User: A lysine on a surface loop marks the site where a nanobody is modelled against 8-oxo-dGTP diphosphatase from Alteromonadales.

The target is: MQQQTISIAIVRNHHEQFLISRRQAGQHLAGKWEFPGGKVENGETTENAMIRELKEEVGLTAIDYQLFDALDFQYDELHLSLHFYLVTTFAYDAVAQEGQVIKWVSGAELTEYDFPKANMSVIRRLL

The starting binder is: EVQLVESGGGVVQPGGSLRLSCVASRITIAYYEMAWYRQTPGNQRDWLATIYVFDDLSYADSVKGRFTVSRDNAKNTVYLQMNSLRPEDTALYYCRDEWNDYWGQGTLVTVSS

A model of the two together, with the target as the first chain:
């Protein structure tokens, strides 16, 4: 009955580092670490949602990217779909545009950060 | 229009317990990261706990082991179970939809003897 799709950008730079972010509430960080991403809007493809959210959140324009993984979950009458794009070429420098904290971290460091469980399964496939 | 309505606040003695509820309308909470925050006068809102779409949980250090966030998707409700309450837990408690940045109006918790 109800469908929600989320597009997520896993951005990897030429130093093999990944862009991660975490919400900030006042002086303190909130929640777990995450990759840039957001809801796919009506009439929008998952690809275009990833591109839009990446630019809105961190100011990057994705150039080379591919769908890396997709996860589907069913909750009673609800269907949730997560689409993870690996972005390997992009324009501009990353700048936090929504008050979040952003970091570039190596693959080895990535496993030391607290991510939601779904993200961890994708992270293990990246490395 | 999304609405989040918190309830369950009240006056409780130190060491006591309360369960807060956040009933959502116009969104289905199963799709979203839902969080609890609190605020004392003159201060910014402090993050307390988040429940993620796959029931992963995250807590601020100040409440770990004392507070538990949960949800009932059938009732479209998020809960905050608060145990071992201390006077410093006195605050206005807010529910937040982290994806859409909607806030409730808050429910007051007062911990005093």
């Amino acid at each position: 009955m109800q469908q929600q799709t989320i597009s997520i950008a896993i951005v990897r730079n030429h130093h093999e580092q990944f862009l991660i972010s975490r919400r900030q509430a006042g002086q303190h960080l909130a929640g777990k670490w995450e990759f840039p991403g957001g809801k796919v809007e009506n009439g929008e493809t998952t690809e275009n949602a990833m591109i839009r959210e990446l630019k809105e959140e961190v100011g990057l324009t994705a150039i080379d990217y591919q769908l890396f993984d997709a996860l589907d979950f069913q909750y009673d009458e609800l269907h949730l779909s997560l689409h993870f794009y690996l972005v390997t070429t992009f324009a501009y420098d990353a700048v936090a545009q929504e008050g979040q904290v952003i970091k570039w971290v190596s693959g080895a460091e990535l496993t030391e950060y607290d991510f939601p469980k779904a993200n961890m399964s994708v992270i293990r496939r990246l490395l | 229009e999304v609405q989040l309505v918190e309830s369950g606040g009240g006056v409780v003695q130190p060491g006591g317990s309360l369960r807060l509820s956040c009933v959502a309308s116009r969104i289905t909470i199963a799709y979203y990261e839902m969080a609890w925050y609190r605020q004392t006068p003159g201060n910014q809102r402090d993050w307390l706990a988040t429940i993620y779409v796959f029931d992963d949980l995250s807590y601020a250090d100040s409440v770990k082991g004392r507070f538990t966030v949960s949800r009932d998707n059938a009732k479209n409700t998020v809960y905050l179970q608060m145990n071992s309450l201390r006077p410093e837990d006195t605050a206005l408690y807010y529910c937040r939809d982290e994806w859409n940045d909607y806030w409730g109006q808050g429910t007051l918790v007062t911990v005093s003897s």

How do they meet?

Model: That lysine, target K32, touches binder Y52, D56 and S58. Elsewhere, binder Y31, V53, F54 and W99 cover a hydrophobic patch on the target's strands: I6, F73, L78 and L80. All structures and outcomes here are computed, so experiments might show something different.

User: What does swapping Y to R at position 31, E to D at 33 and F to W at 54 do to binding?

Model: It weakens predicted binding. Originally, Y31 rests on target L78 and L80, E33 sits near the like-charged target E34, and F54 meets target F73 and A118. The mutant cannot be placed reliably, and no single swap can be blamed.

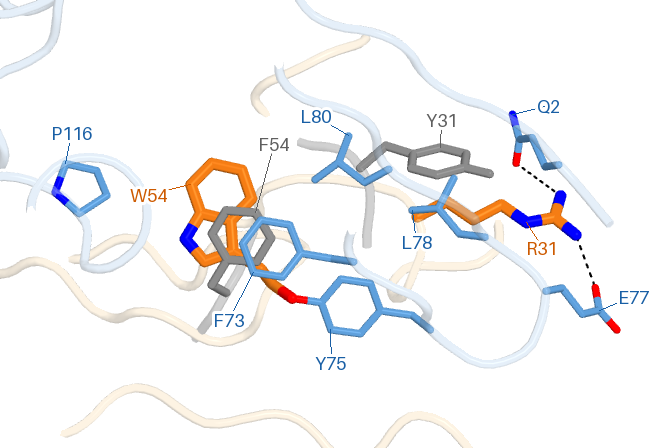
Binder swaps Y to R at 31 and F to W at 54, old side chains gray and new orange, with target residues including F73, L78 and L80 in blue. Only one of the repeated predictions is pictured each time, with dashes for its possible hydrogen bonds; the text goes by what most predictions agree on, which may be fewer bonds.

User: What's the verdict on Y to D at position 52?

Model: Unfavourable, with weaker predicted binding. This CDR2 tyrosine hydrogen-bonds to the target's K32 backbone and lies against K32 and P116. Aspartate is probably too short and polar to do both jobs, though its placement is uncertain.

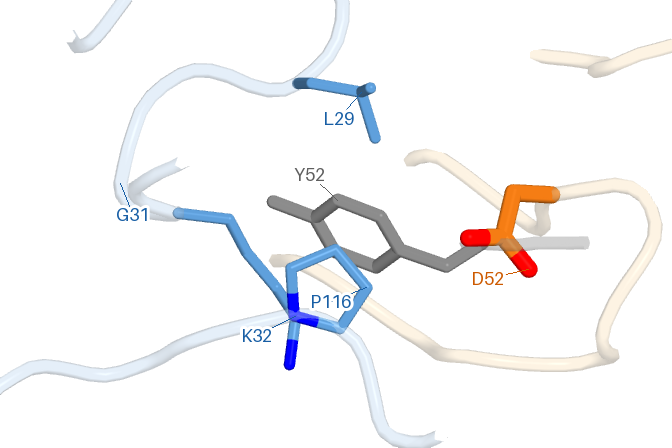
Y to D at binder position 52, with target G31, K32 and P116.

User: Suppose Y to K at position 31 and F to W at 54 were introduced. What would happen?

Model: Binding would probably weaken. Both swaps alter residues covering the hydrophobic patch, where charge or extra bulk may fit poorly, but there is no dependable structure to check.

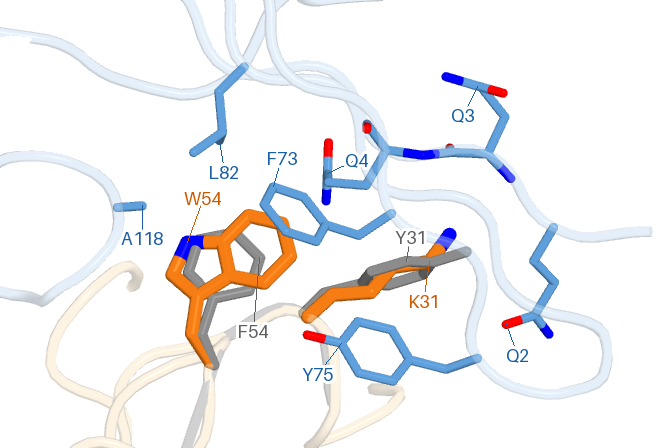
Y to K at 31 and F to W at 54, overlaid on the earlier binder pose, with target Q4, F73 and A118.

User: What does W to F at position 99 do?

Model: Nothing notable; predicted binding holds steady, and the starting design remains the baseline. In CDR3, W99 leans on target I6. A smaller ring might serve equally well, though its position is unresolved.

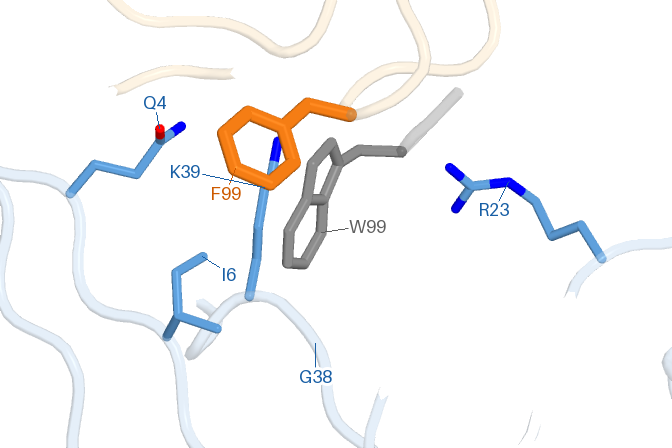
W to F at binder position 99, with target I6, G38 and K39.

User: What's the verdict on Y to L at position 31?

Model: Favourable: predicted binding improves, making this the baseline. The CDR1 leucine keeps tyrosine's contacts with target L78 and L80 and adds Q4, while binder A30 and N73 reach target Y75. A compact hydrophobic side chain may let the loop settle closer.

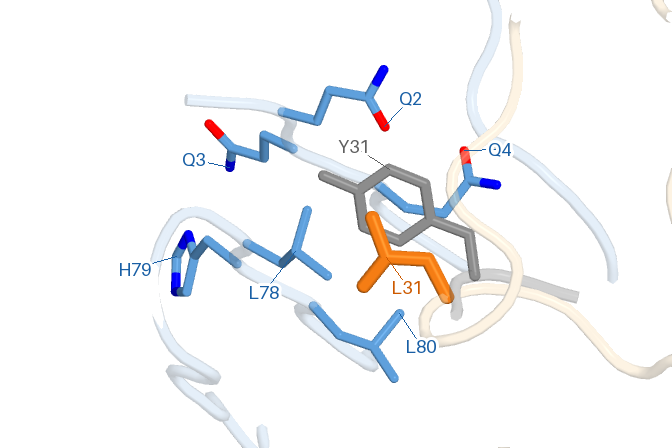
Y to L at binder position 31, with target Q4, L78 and L80.

User: Suppose the binder had Y to S at position 52 and N to T at 100?

Model: Binding would probably weaken greatly. The swaps remove the ring against target K32 and P116 and the asparagine that hydrogen-bonds to target K39. Their effects cannot be separated, and the new contacts are unclear.

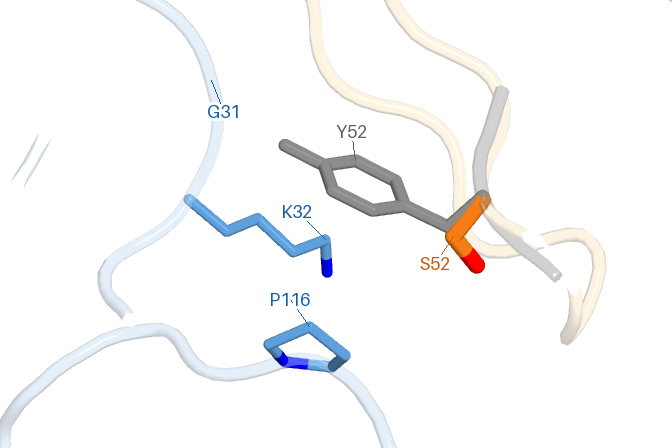
Y to S at binder position 52, overlaid on the earlier pose, with target G31, K32 and P116.

User: What do L to Y at position 31, Y to D at 52 and W to M at 99 do together?

Model: They weaken predicted binding sharply, leaving no trustworthy pose. The mutant gives up the favoured leucine beside target L78 and the tyrosine against target K32, so it says little about methionine replacing tryptophan near target I6.

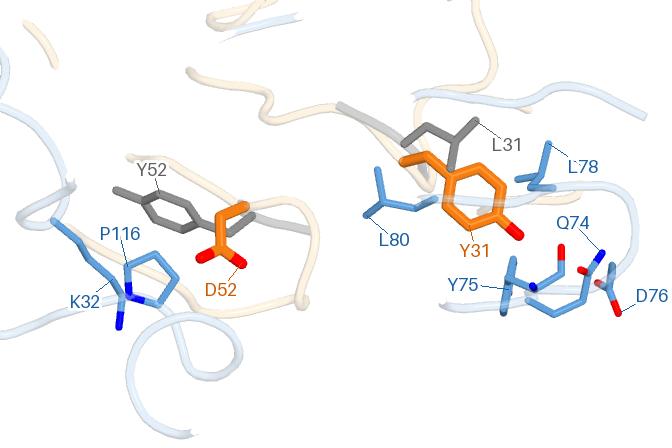
L to Y at 31 and Y to D at 52, overlaid on the earlier binder pose, with target K32, L78 and P116.

User: What's the verdict on Y to S at position 32?

Model: Favourable: modelled binding improves, and serine joins the baseline. The tyrosine hydrogen-bonds to and presses against target Q4, which serine only grazes. Salt bridges form from binder D56 to target K32 and from binder E98 to target R23, while binder E33 loses its bridge to R23 and binder A30 leaves target Y75. The benefit may come indirectly, from this rearrangement.

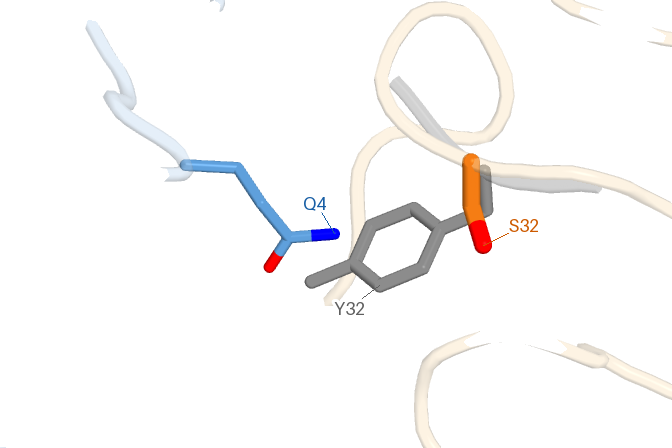
Y to S at binder position 32, with target Q4.

User: Suppose Y to Q at position 52 were introduced?

Model: Binding would likely be far weaker. Glutamine can form hydrogen bonds but lacks the flat ring that covers target K32 and P116. That is an inference, since the mutant's arrangement is uncertain.

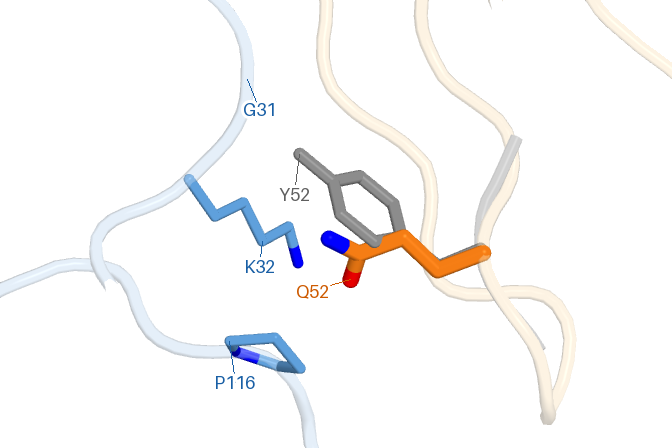
Y to Q at binder position 52, with target G31, K32 and P116.

User: What do V to F at position 53 and W to M at 99 do to binding?

Model: They strengthen it in the prediction, and both carry forward. Where valine touches only target L80, phenylalanine also reaches I6. Methionine keeps target I6 and trades L80 for K39, and binder E98 gains a backbone hydrogen bond to target R23. The pair may share the patch better, but neither earns the credit alone.

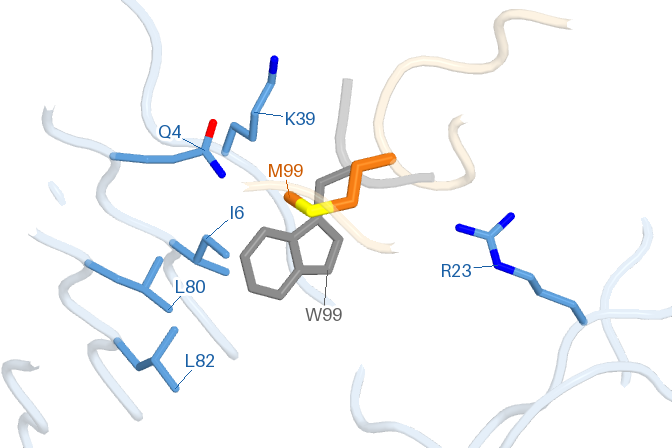
W to M at binder position 99, with target I6, K39 and L80.

User: What's the verdict on T to I at position 28?

Model: Neutral. Predicted binding is about the same, so threonine stays. Isoleucine keeps the contacts with target Q2 and L78 but loses the hydrogen bond to Q2, suggesting that bond is dispensable.

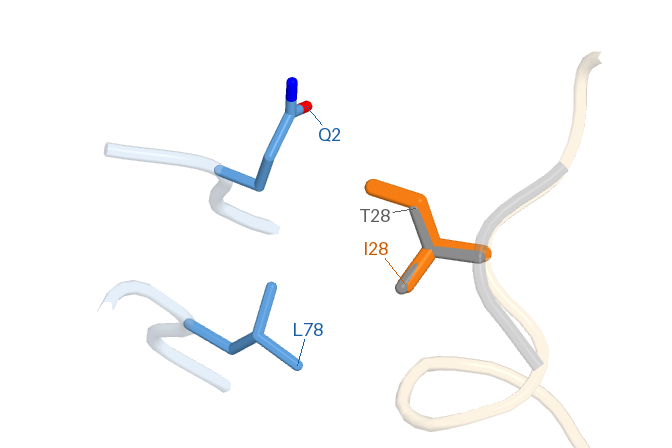
T to I at binder position 28, with target Q2 and L78.

User: Suppose F to L at position 54 were introduced?

Model: Probably little change, so the baseline stands. Leucine keeps target F73 and adds Y75, but binder F53 slips off target I6, perhaps cancelling the gain.

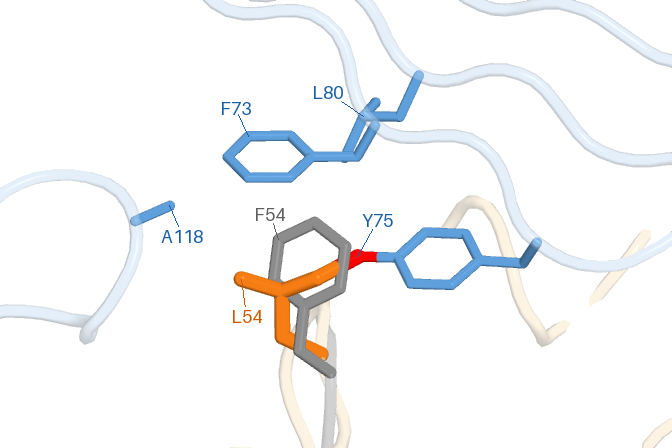
F to L at binder position 54, with target F73 and Y75.

User: What does combining E to Y at position 33, F to L at 54 and N to A at 100 do?

Model: It strengthens predicted binding, and all three enter the baseline. Y33 only brushes target R23, E34 and P116, but removes a negative charge beside E34. L54 keeps target F73 and adds A118. A100 gives up the hydrogen bond to target K39, and binder L31 loses its backbone bond to target Q4. Relief of repulsion is plausible, though no mutant isolates it.

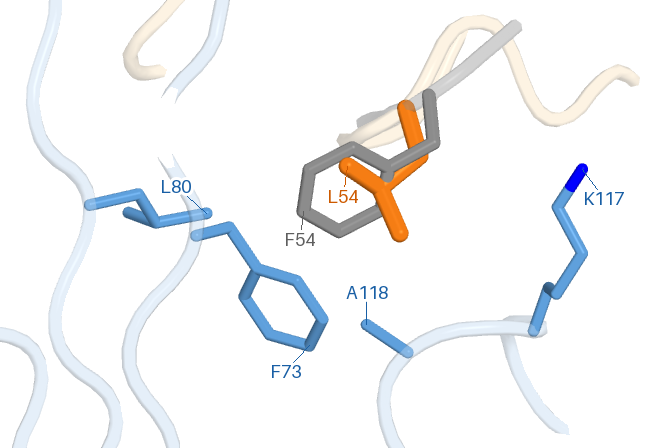
F to L at binder position 54, with target F73 and A118.

User: What's the verdict on A to G at position 30 with L to R at 31?

Model: Unfavourable, with weaker binding expected. Glycine loses most of alanine's contact with target Y75. Arginine hydrogen-bonds to target Q3, Q4 and K39 but abandons L80. Binder R71 gains a bond to target Y75, while binder T28 and F53 lose target L78 and L82, respectively. The new polar bonds apparently cannot repay the lost hydrophobic contact.

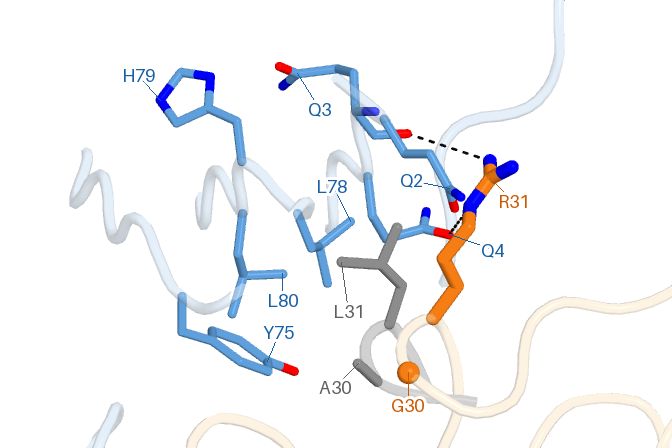
A to G at binder position 30 and L to R at 31, with target Q3, Q4, Y75 and L80.

User: Suppose the swap were Y to R at position 52?

Model: Binding would probably fall steeply. Arginine keeps target P116 and forms a salt bridge with E34, but loses K32 and approaches the target's positively charged R23. Binder contacts with target L80, A118 and I6 also vanish. One salt bridge seems poor compensation.

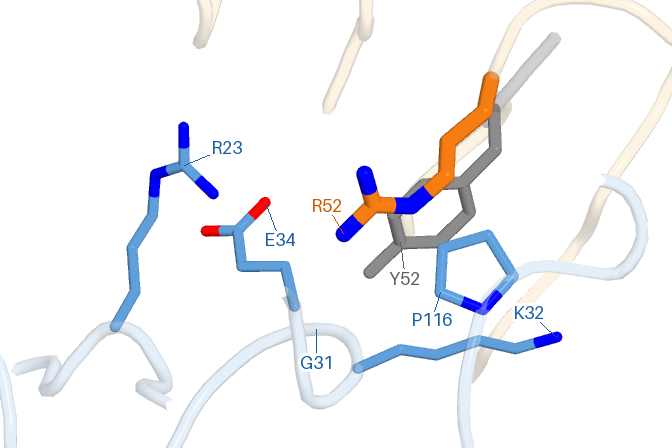
Y to R at binder position 52, with target R23, K32, E34 and P116.

User: What does Y to R at position 52 do alongside S to W at 58?

Model: The pair greatly weakens predicted binding. Both original residues lie against target K32. No reliable pose emerges, but the loss resembles that with arginine alone, so tryptophan offers no evident rescue.

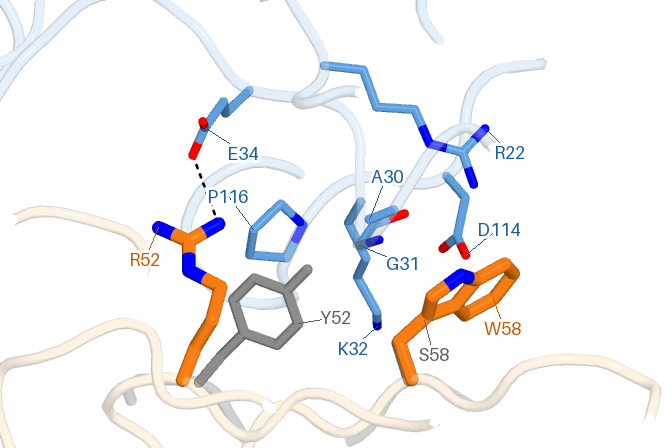
Y to R at binder position 52 and S to W at 58, with target G31, K32 and P116.

User: What's the verdict on L to F at position 54?

Model: Neutral. Modelled binding holds, and leucine stays. Phenylalanine keeps target F73 and exchanges A118 for Y75 and L80, while binder F53 loses target L82. Either hydrophobic side chain seems adequate.

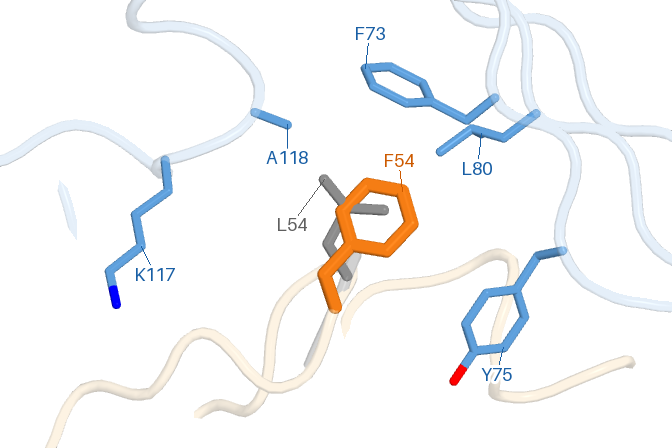
L to F at binder position 54, with target F73, Y75, L80 and A118.

User: Suppose D to A at position 55 were introduced?

Model: Probably little change at all, so aspartate stays. Neither residue makes lasting contact with the target. Binder L54 picks up target K117 and binder S58 picks up target G31, without evident benefit.

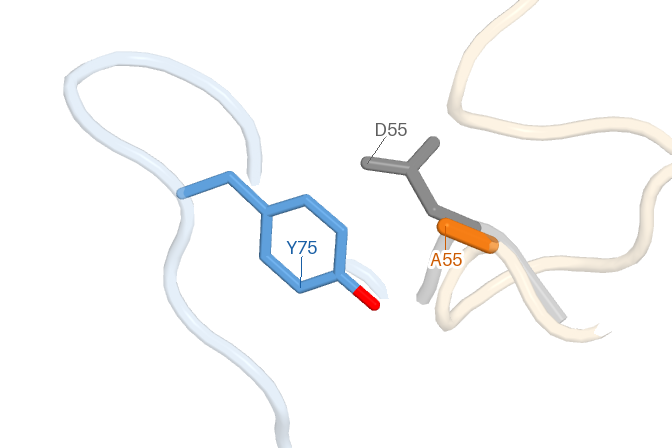
D to A at binder position 55, with target Y75.

User: Which design comes out best?

Model: The one carrying L31, S32, Y33, F53, L54, M99 and A100. It is predicted to bind far better than the start, with a confidently modelled interface.

Its sequence is: EVQLVESGGGVVQPGGSLRLSCVASRITIALSYMAWYRQTPGNQRDWLATIYFLDDLSYADSVKGRFTVSRDNAKNTVYLQMNSLRPEDTALYYCRDEMADYWGQGTLVTVSS

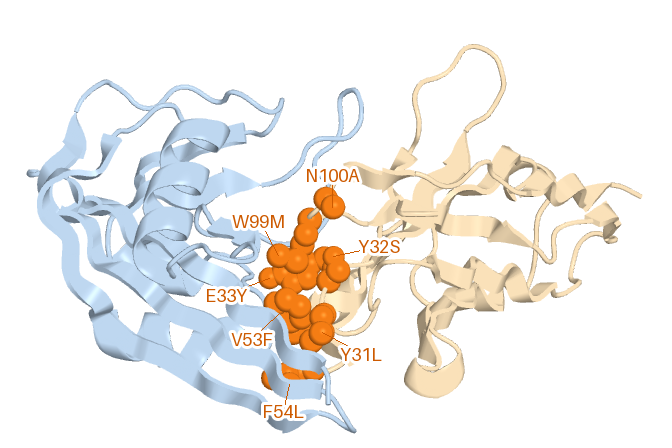
The whole final complex, target pale blue and binder pale orange, with side chains that differ from the start as orange spheres.

User: So what does this target want from a binder?

Model: The predictions favour tyrosine at binder position 52, bonded to the target's K32 backbone and lying against P116, with binder D56 pairing with that lysine's charge. They also favour hydrophobic cover for the target's strands: leucine at 31 on target L78 and L80, leucine or phenylalanine at 54 on target F73, and binder F53 and M99 together around target I6. Serine is preferred to tyrosine at binder position 32, and an uncharged residue at 33 may help beside target E34. Positions 28 and 55 tolerate the swaps tried.

The predictions argue most strongly against replacing binder Y52, since every mutant lacking it fares worse. Positive charge at binder position 31 also looks worth avoiding, though it appears only alongside other swaps.